Biochemist: The target is bacterial 3-oxoadipate enol-lactonase 2.

Target sequence: MARTPEGTAYDLTGPLDAPHVVLIHGLGLSRHSTWGVIAPLLARHFRVLCYDLPGHGQSTPHPGPLTLTALSTQLISLMDRLDIPRAALVGFSLGGMINRRAALDHPARVTALAILNSPHERAPDLQARVAAQARDAAAGGPAATIDAALDRWFTPEFRAENPAKVDAIRQTVLATDPASYAAHRLVLAEGVTELIRPQPPLTPPALVMTCENDSGSTPAMAEAIASEIAGSQCHIHPALRHLGLIEAPQAFAGRLTQFLSRHA

Starting minibinder: MKYYTAKELKKMTAKEIFEYGEELLKENGGNVSEEKFKEILRAYYIAAPVDEFDDELLDKLEEYAEEYGLEKIKRYI

The predicted pose of the binder on its target:
């Protein structure tokens, strides 16, 4: 584990000469909670960079207003500090918004995109409600919503069979800096509008993936993202929910390895 | 042929699950419900070794979907 002078905590593993892959976690999570099983599997073939978003895990909070641009700048600055001129970017949920923002703003730095369980365009009234909920939730912090979120994030079978793993995720979310959590939740809710039908369009090879029963990042959303990226692959994992990559990490690692072996 | 439940599929190897899916399609002339096919795919994706996910496997799954007219299943491949 290392931390930059700017406060970004990260791990860099895998063969020194292999293509670089960056793994970007989602709201309330960390590099370890999201990628702890997947990262070693990818590191057999790739030079893997995992990092913590501001105020998550072991990274210090962002100084000032938080935007998707600020989050993509954290990523690019980390790549610059580590002398990584370009990488494939794998993003889960909010991380799938960050990797798209990075590819739009810094196309020469991105060799491929994997966009996992990430939201996309909503109907205007739903978009307004999601944004309002994000603003309202700021006062209560993650504790106010975490139990309902865990019910949506995991299948009932997984929750029954793996209470320790579910509790570990609960504790990770609760340990996130509350102000950082609130700011990131607002970016997750509102920032999606910056990523719809971009001009010019996203051009890297792309894998767009979600789980059949992800209610916030639905199959229709994944298919819409894929329709906006020429030549992209789109895959819907049967039955899983938002944290399907934690329930079935080998399935995600397998799909990612197949895609990254061709494009990273 | 035996119809395996989701619980029974969890106990099978990736090879056994794949062969079961092939046999099921052949024995029924492709007349296998979307839900049963998704159940088999889920079990296979969980059981398959990471390094065995490659273009050849994906091509085989797409060929089966085309051969048996399973257009709605392609999104899960």
């Amino acid at each position: 584990m290392a931390r930059t002078p700017e406060g970004t905590a990260y791990d860099l593993t895998g063969p020194l000469d292999a293509p670089h892959v960056v793994l970007i976690h989602g709201l309330g999570l960390s590099r370890h909670s999201t990628w702890g099983v997947i990262a070693p599997l990818l590191a057999r073939h790739f030079r893997v960079l995992c990092y913590d978003l501001p105020g998550h895990g072991q990274s210090t909070p962002h100084p000032g207003p938080l935007t998707l641009t600020a989050l993509s700048t954290q990523l690019i600055s980390l790549m610059d500090r580590l002398d990584i001129p370009r990488a494939a970017l794998v993003g889960f949920s909010l991380g799938g918004m960050i990797n798209r923002r990075a590819a739009l703003d810094h196309p020469a730095r991105v060799t491929a995109l994997a966009i996992l369980n990430s939201p996309h365009e909503r109907a205007p009234d739903l978009q307004a409600r999601v944004a309002a909920q994000a603003r309202d939730a700021a006062a209560g912090g993650p504790a106010a919503t975490i139990d309902a979120a865990l019910d949506r994030w995991f299948t009932p079978e997984f929750r029954a069979e793996n209470p320790a793993k579910v509790d570990a995720i609960r504790q990770t979310v609760l340990a996130t800096d509350p102000a950082s959590y609130a700011a990131h939740r607002l970016v997750l809710a509102e920032g999606v509008t910056e990523l719809i039908r971009p001009q010019p369009p996203l051009t890297p090879p792309a894998l767009v993936m979600t789980c059949e029963n992800d209610s916030g990042s639905t199959p229709a959303m994944a298919e819409a993202i894929a329709s906006e990226i020429a030549g992209s692959q789109c895959h819907i994992h049967p039955a899983l929910r938002h944290l399907g990559l934690i329930e079935a990490p080998q399935a995600f690692a397998g799909r990612l390895t197949q895609f990254l072996s061709r494009h990273a | 042929m035996k119809y395996y439940t989701a619980k029974e599929l969890k106990k099978m190897t990736a090879k056994e699950i794949f062969e079961y899916g092939e046999e099921l399609l052949k024995e029924n002339g492709g007349n296998v419900s979307e839900e049963k096919f998704k159940e088999i795919l889920r079990a296979y994706y969980i059981a398959a070794p990471v390094d065995e996910f490659d273009d050849e496997l994906l091509d085989k799954l797409e060929e089966y979907a085309e051969e048996y007219g399973l257009e709605k299943i392609k999104r899960y491949i």

Structural biologist: All structures and binding outcomes here are computed predictions rather than measurements.

Biochemist: What does Val50Ala do, in a binder loop?

Structural biologist: Predicted affinity decreases sharply. Val50 rests against the target's Leu41, Gln250, Ala253 and Gly254. Alanine keeps Ala253 and makes a backbone hydrogen bond to Gln250, but loses the other two. Elsewhere some contacts form, while binder Leu58 leaves target Gln258 and binder Ile77 loses its bond to target His235. In this setting the smaller residue seems to unsettle the wider interface, and the parent sequence stays.

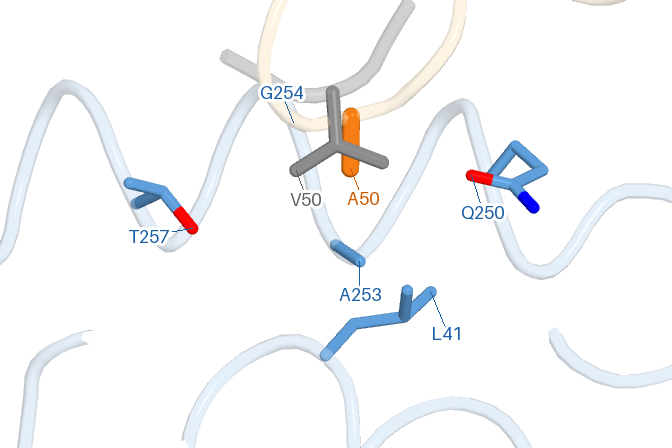
Val50Ala near target Leu41, Gln250, Ala253 and Gly254, with the old side chain gray, the new one orange and target residues blue. The close-ups each come from a single predicted structure, whose polar contacts are dashed; the text counts only contacts that most of the models share.

Biochemist: And Asp54Glu, in the same loop?

Structural biologist: That is a large predicted loss. Aspartate only grazes the target's Gln258, glutamate finds no lasting partner, and the binder shifts. The charge is the same, so the extra length may be responsible, though so faint a contact explains little.

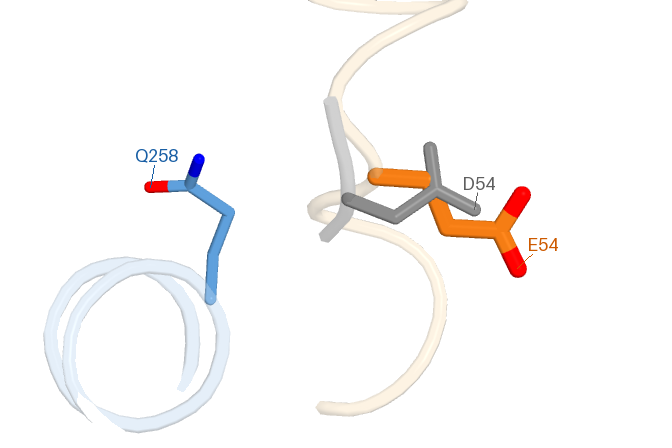
Asp54Glu beside target Gln258.

Biochemist: What about Asp55Phe, in the binder's fourth helix?

Structural biologist: It is far inferior by the score. Asp55 hydrogen-bonds to target Gln258 and forms a salt bridge with target Arg262. Phenylalanine lies against the target's Arg255 and Gln258 but can make neither bond. Binder Arg42 gains a salt bridge to target Glu247, while Leu58 and Ile77 again lose their Gln258 and His235 contacts. A ring appears to be a poor substitute for a carboxylate on this polar patch.

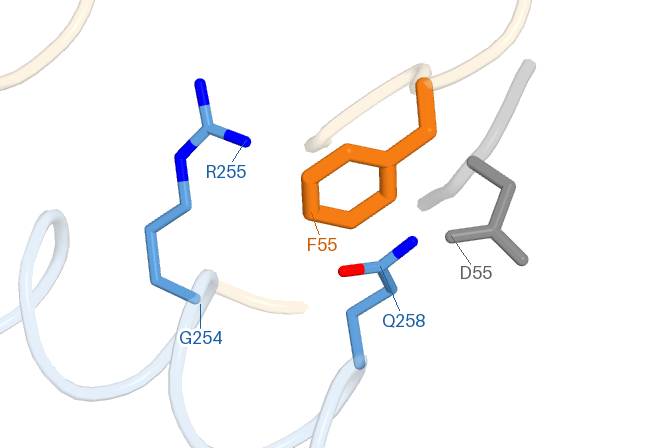
Asp55Phe near target Gly254, Arg255 and Gln258, with the old binder laid onto the new pose.

Biochemist: How does Arg42Ala fare, in the third helix?

Structural biologist: It is predicted to stabilize the complex. Arginine touches the target's Pro238 and Ala239 without a salt bridge. Alanine keeps Pro238, and binder Ile46 now reaches target Ala248. Removing a long, charged side chain may let the helix settle against these nonpolar residues. The parent sequence now carries Ala42.

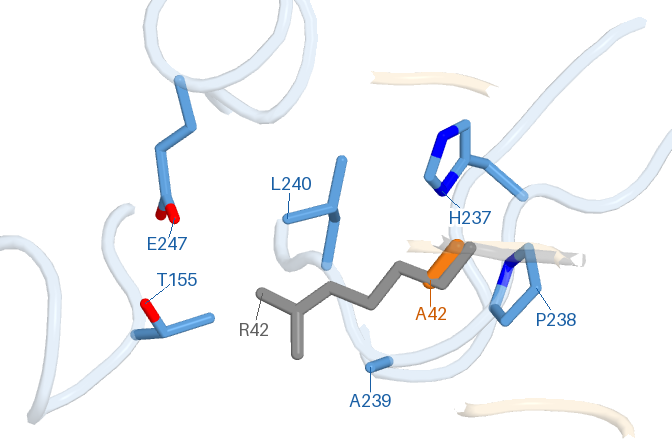
Arg42Ala with target residues including Pro238, Ala239 and Glu247.

Biochemist: What happens with Ile77Thr, at the binder's C-terminus?

Structural biologist: Predicted affinity decreases steeply. The backbone of Ile77 hydrogen-bonds to target His235 and Arg255, and with threonine only the Arg255 bond remains. Since these are backbone bonds, the effect is presumably indirect, with the larger hydrophobic side chain helping to position the chain end.

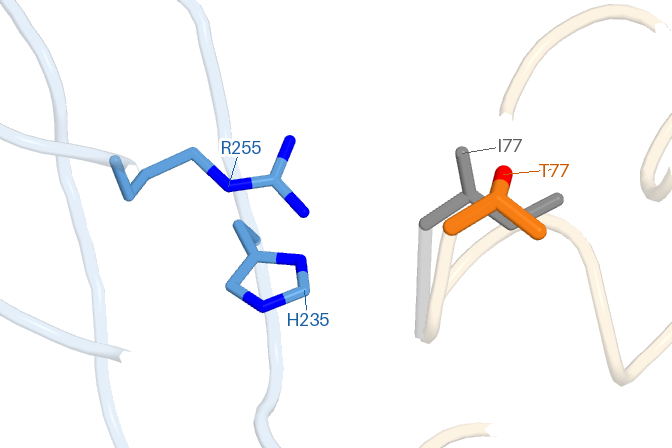
Ile77Thr beside target His235 and Arg255.

Biochemist: What comes of Tyr45Arg, in the third helix?

Structural biologist: It is predicted to destabilize the complex severely. Tyr45 lies against the target's His235, His237 and Pro238 and hydrogen-bonds to its Arg255. With arginine, the binder cannot be placed reliably. Losing the ring probably matters, and a positive charge near Arg255 may add to the cost.

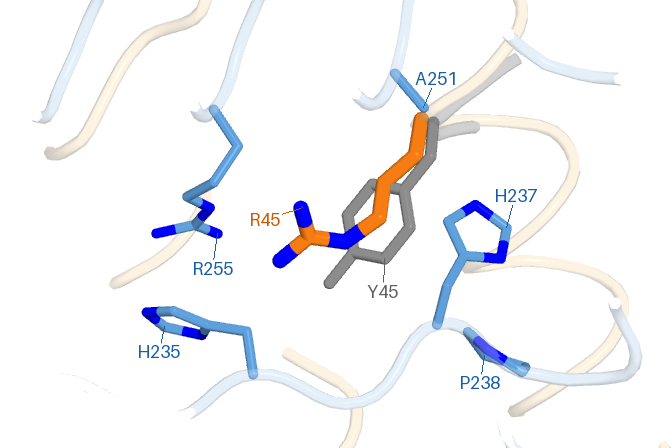
Tyr45Arg among target His235, His237, Pro238 and Arg255.

Biochemist: And Tyr45Gln, which is uncharged?

Structural biologist: That also gives a large predicted loss. Glutamine hydrogen-bonds to target His235, but the tyrosine's packing and its bond to Arg255 disappear. Charge alone therefore cannot explain this position's sensitivity, which points to the broad aromatic surface and the reach of the hydroxyl.

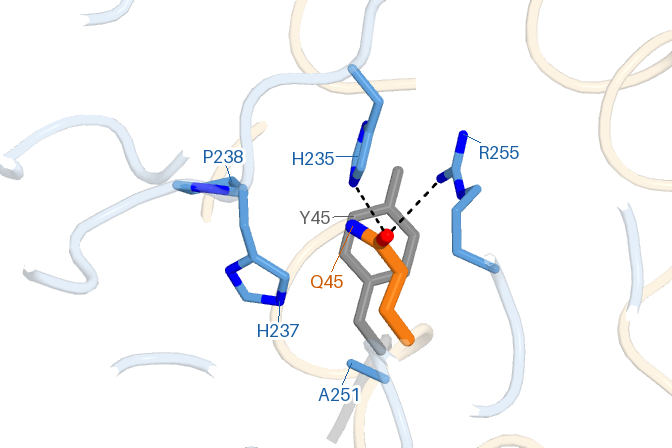
Tyr45Gln among target His235, His237, Pro238 and Arg255.

Biochemist: What does Arg75Ile do, in the fifth helix?

Structural biologist: It is much inferior by the score. Arg75 forms a salt bridge with target Glu223, leans on target Ile236 and shares a backbone hydrogen bond with it. The variant has no trustworthy binding arrangement. Isoleucine cannot pair with a glutamate, which is a likely cause, although its branched shape could also disturb the backbone.

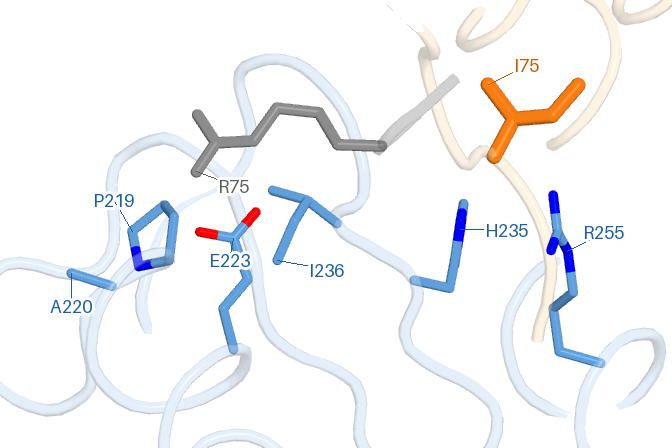
Arg75Ile near target Glu223 and Ile236, with the variant laid onto the earlier design's pose.

Biochemist: How about Tyr76Phe, next door?

Structural biologist: Predicted affinity is essentially unchanged. Both rings sit against the target's Glu212, Ile236 and Pro238, and only the hydrogen bond to Glu212 goes. The hydroxyl seems to add little here. Without a gain, the parent sequence keeps tyrosine.

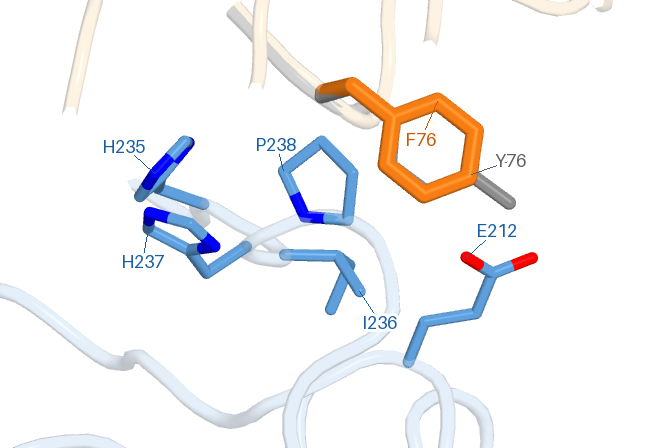
Tyr76Phe against target Glu212, Ile236 and Pro238.

Biochemist: And Leu41Ile, in the binder's third helix?

Structural biologist: This step is a large predicted loss. Neither side chain touches the target consistently, so direct contacts don't explain it. Binder Asp55 gains packing against target Gln258, but binder Tyr45 loses target Pro238 and binder Ile46 loses target Ala248. Isoleucine branches close to the backbone and may alter how this helix presents its neighbours.

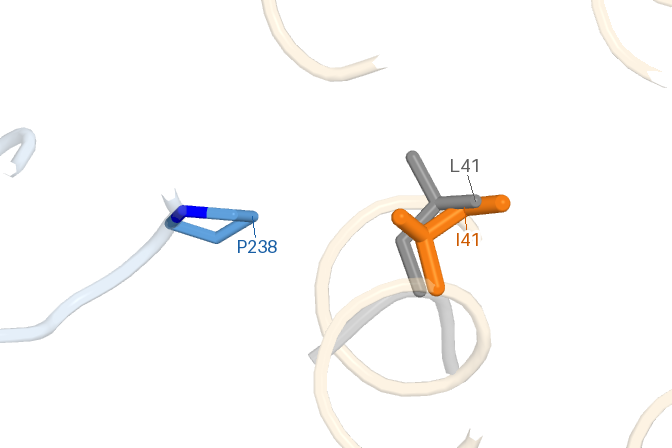
Binder swap Leu41Ile, shown with target Pro238.

Biochemist: What is the outcome of Tyr76Ile?

Structural biologist: Predicted affinity decreases greatly. The contacts with target Glu212, Ile236 and Pro238 vanish, and the binder adopts another pose, where isoleucine merely brushes target Ala164 and Asp167. Given the phenylalanine result, the site seems to need a large, flat ring more than hydrophobicity as such.

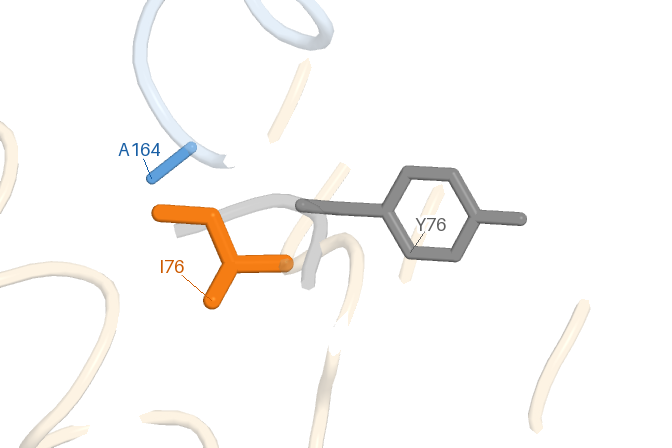
Tyr76Ile near target Ala164, with the old binder laid onto the new pose.

Biochemist: What about Lys38Met, in the third helix?

Structural biologist: It is predicted to destabilize the complex substantially. Lysine touches target Pro238 and forms a salt bridge with target Glu212. Methionine preserves only the Pro238 contact. Binder Leu58 gains target Arg255, while binder Ile46 loses target Ala248. As the two side chains are similar in length, the missing charge is the likeliest cause.

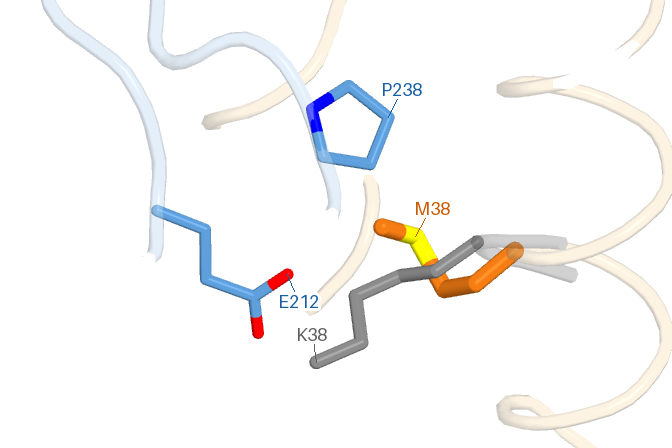
Lys38Met beside target Glu212 and Pro238.

Biochemist: How does Tyr76Asn compare with the parent sequence?

Structural biologist: It is far inferior by the score. The binder again sits differently, with asparagine making only a glancing contact with target Arg170 in place of the tyrosine's usual partners. A small polar group evidently replaces the ring no better than isoleucine does.

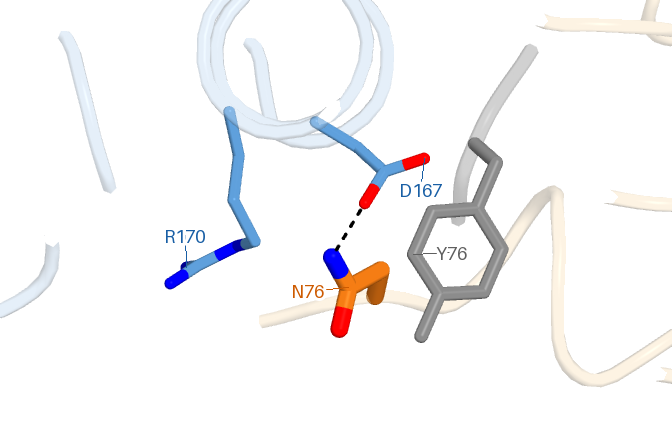
Tyr76Asn near target Asp167 and Arg170, with the old binder laid onto the new pose.

Biochemist: What does Val50Ala do now that Ala42 is present?

Structural biologist: Predicted affinity increases. Alanine again gives up target Leu41 and Gly254 and makes the backbone bond to Gln250, but this time it nestles against both Gln250 and Ala253. Binder Phe53 gains target Ala251, and the earlier losses at Leu58 and Ile77 do not recur. The two backgrounds differ only at position 42, so removing that arginine may let the shortened side chain seat properly. Ala50 joins Ala42 in the parent sequence.

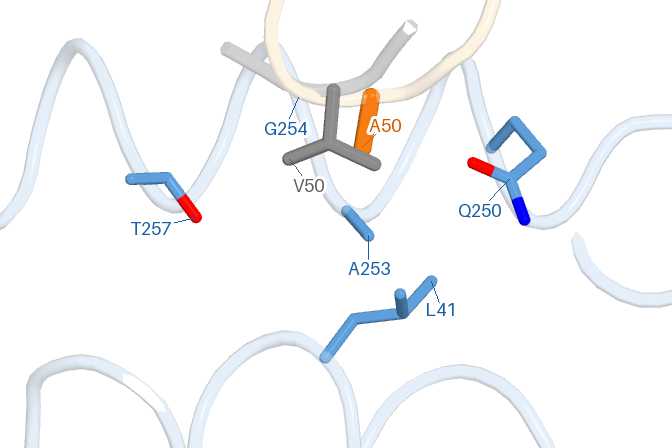
Val50Ala near target Leu41, Gln250, Ala253 and Gly254.

Biochemist: And Ile46Leu, in the third helix?

Structural biologist: It is level with the parent sequence by the score. Isoleucine now only skims target Ala248, and leucine meets it more fully. That small hydrophobic contact appears to count for little, and Ile46 stays.

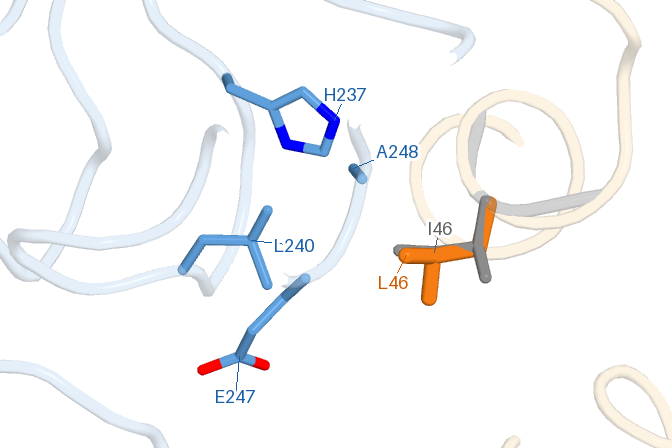
Ile46Leu near target His237, Leu240, Glu247 and Ala248.

Biochemist: What happens with Asp54Asn?

Structural biologist: There is no appreciable predicted change, so aspartate is retained. Both residues make only faint contact with target Gln258. Taken with the glutamate result, this suggests that the loop is sensitive to length here and fairly indifferent to charge.

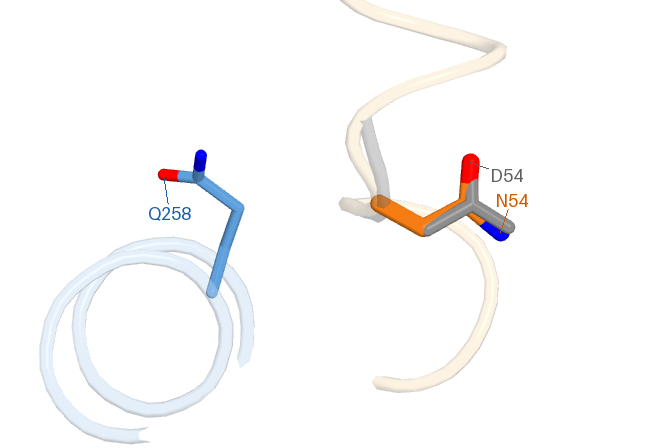
Asp54Asn beside target Gln258.

Biochemist: And Tyr45Val?

Structural biologist: That is a large predicted loss. In this parent sequence, tyrosine covers target His237 and Pro238 and bonds to Arg255, whereas valine leaves the binder's placement uncertain. It is probably too short to span those residues, and like arginine and glutamine it lacks the ring.

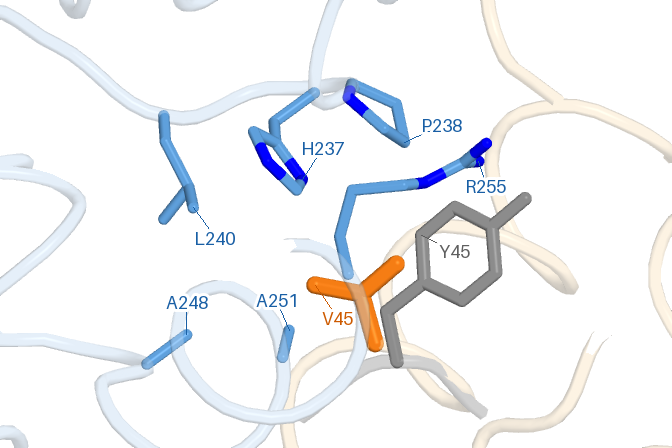
Tyr45Val among target His237, Pro238, Ala251 and Arg255.

Biochemist: Which design comes out best overall?

Structural biologist: The one carrying Arg42Ala+Val50Ala. It is far superior to the starting design by the score, and its interface is predicted with confidence.

Final sequence: MKYYTAKELKKMTAKEIFEYGEELLKENGGNVSEEKFKEILAAYYIAAPADEFDDELLDKLEEYAEEYGLEKIKRYI

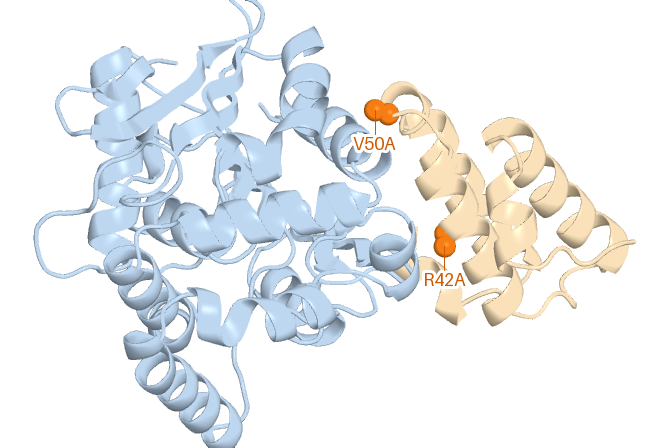
The final complex, with the target pale blue, the binder pale orange and the side chains changed by Arg42Ala+Val50Ala as orange spheres.

Biochemist: What does this target want from a binder?

Structural biologist: The predictions favor two aromatic anchors around the target's Pro238: tyrosine at binder position 45, reaching target Arg255, and tyrosine or phenylalanine at 76. They also favor three charge pairs, with binder Lys38 meeting target Glu212, Asp55 meeting Arg262 and Arg75 meeting Glu223. Binder Phe53 and Leu58 lie along the target helix bearing Arg255, and binder Lys10 pairs with target Glu161, though those positions are untested.

Alanine is favored at binder position 42, and at 50 when Ala42 is already there. Position 46 accepts isoleucine or leucine, and 54 accepts aspartate or asparagine. The predictions argue against replacing either ring with a nonaromatic side chain, making the three tested charged residues hydrophobic, or lengthening residue 54. They also favor keeping binder Leu41 and Ile77, whose side chains seem to support contacts made by other parts of the binder.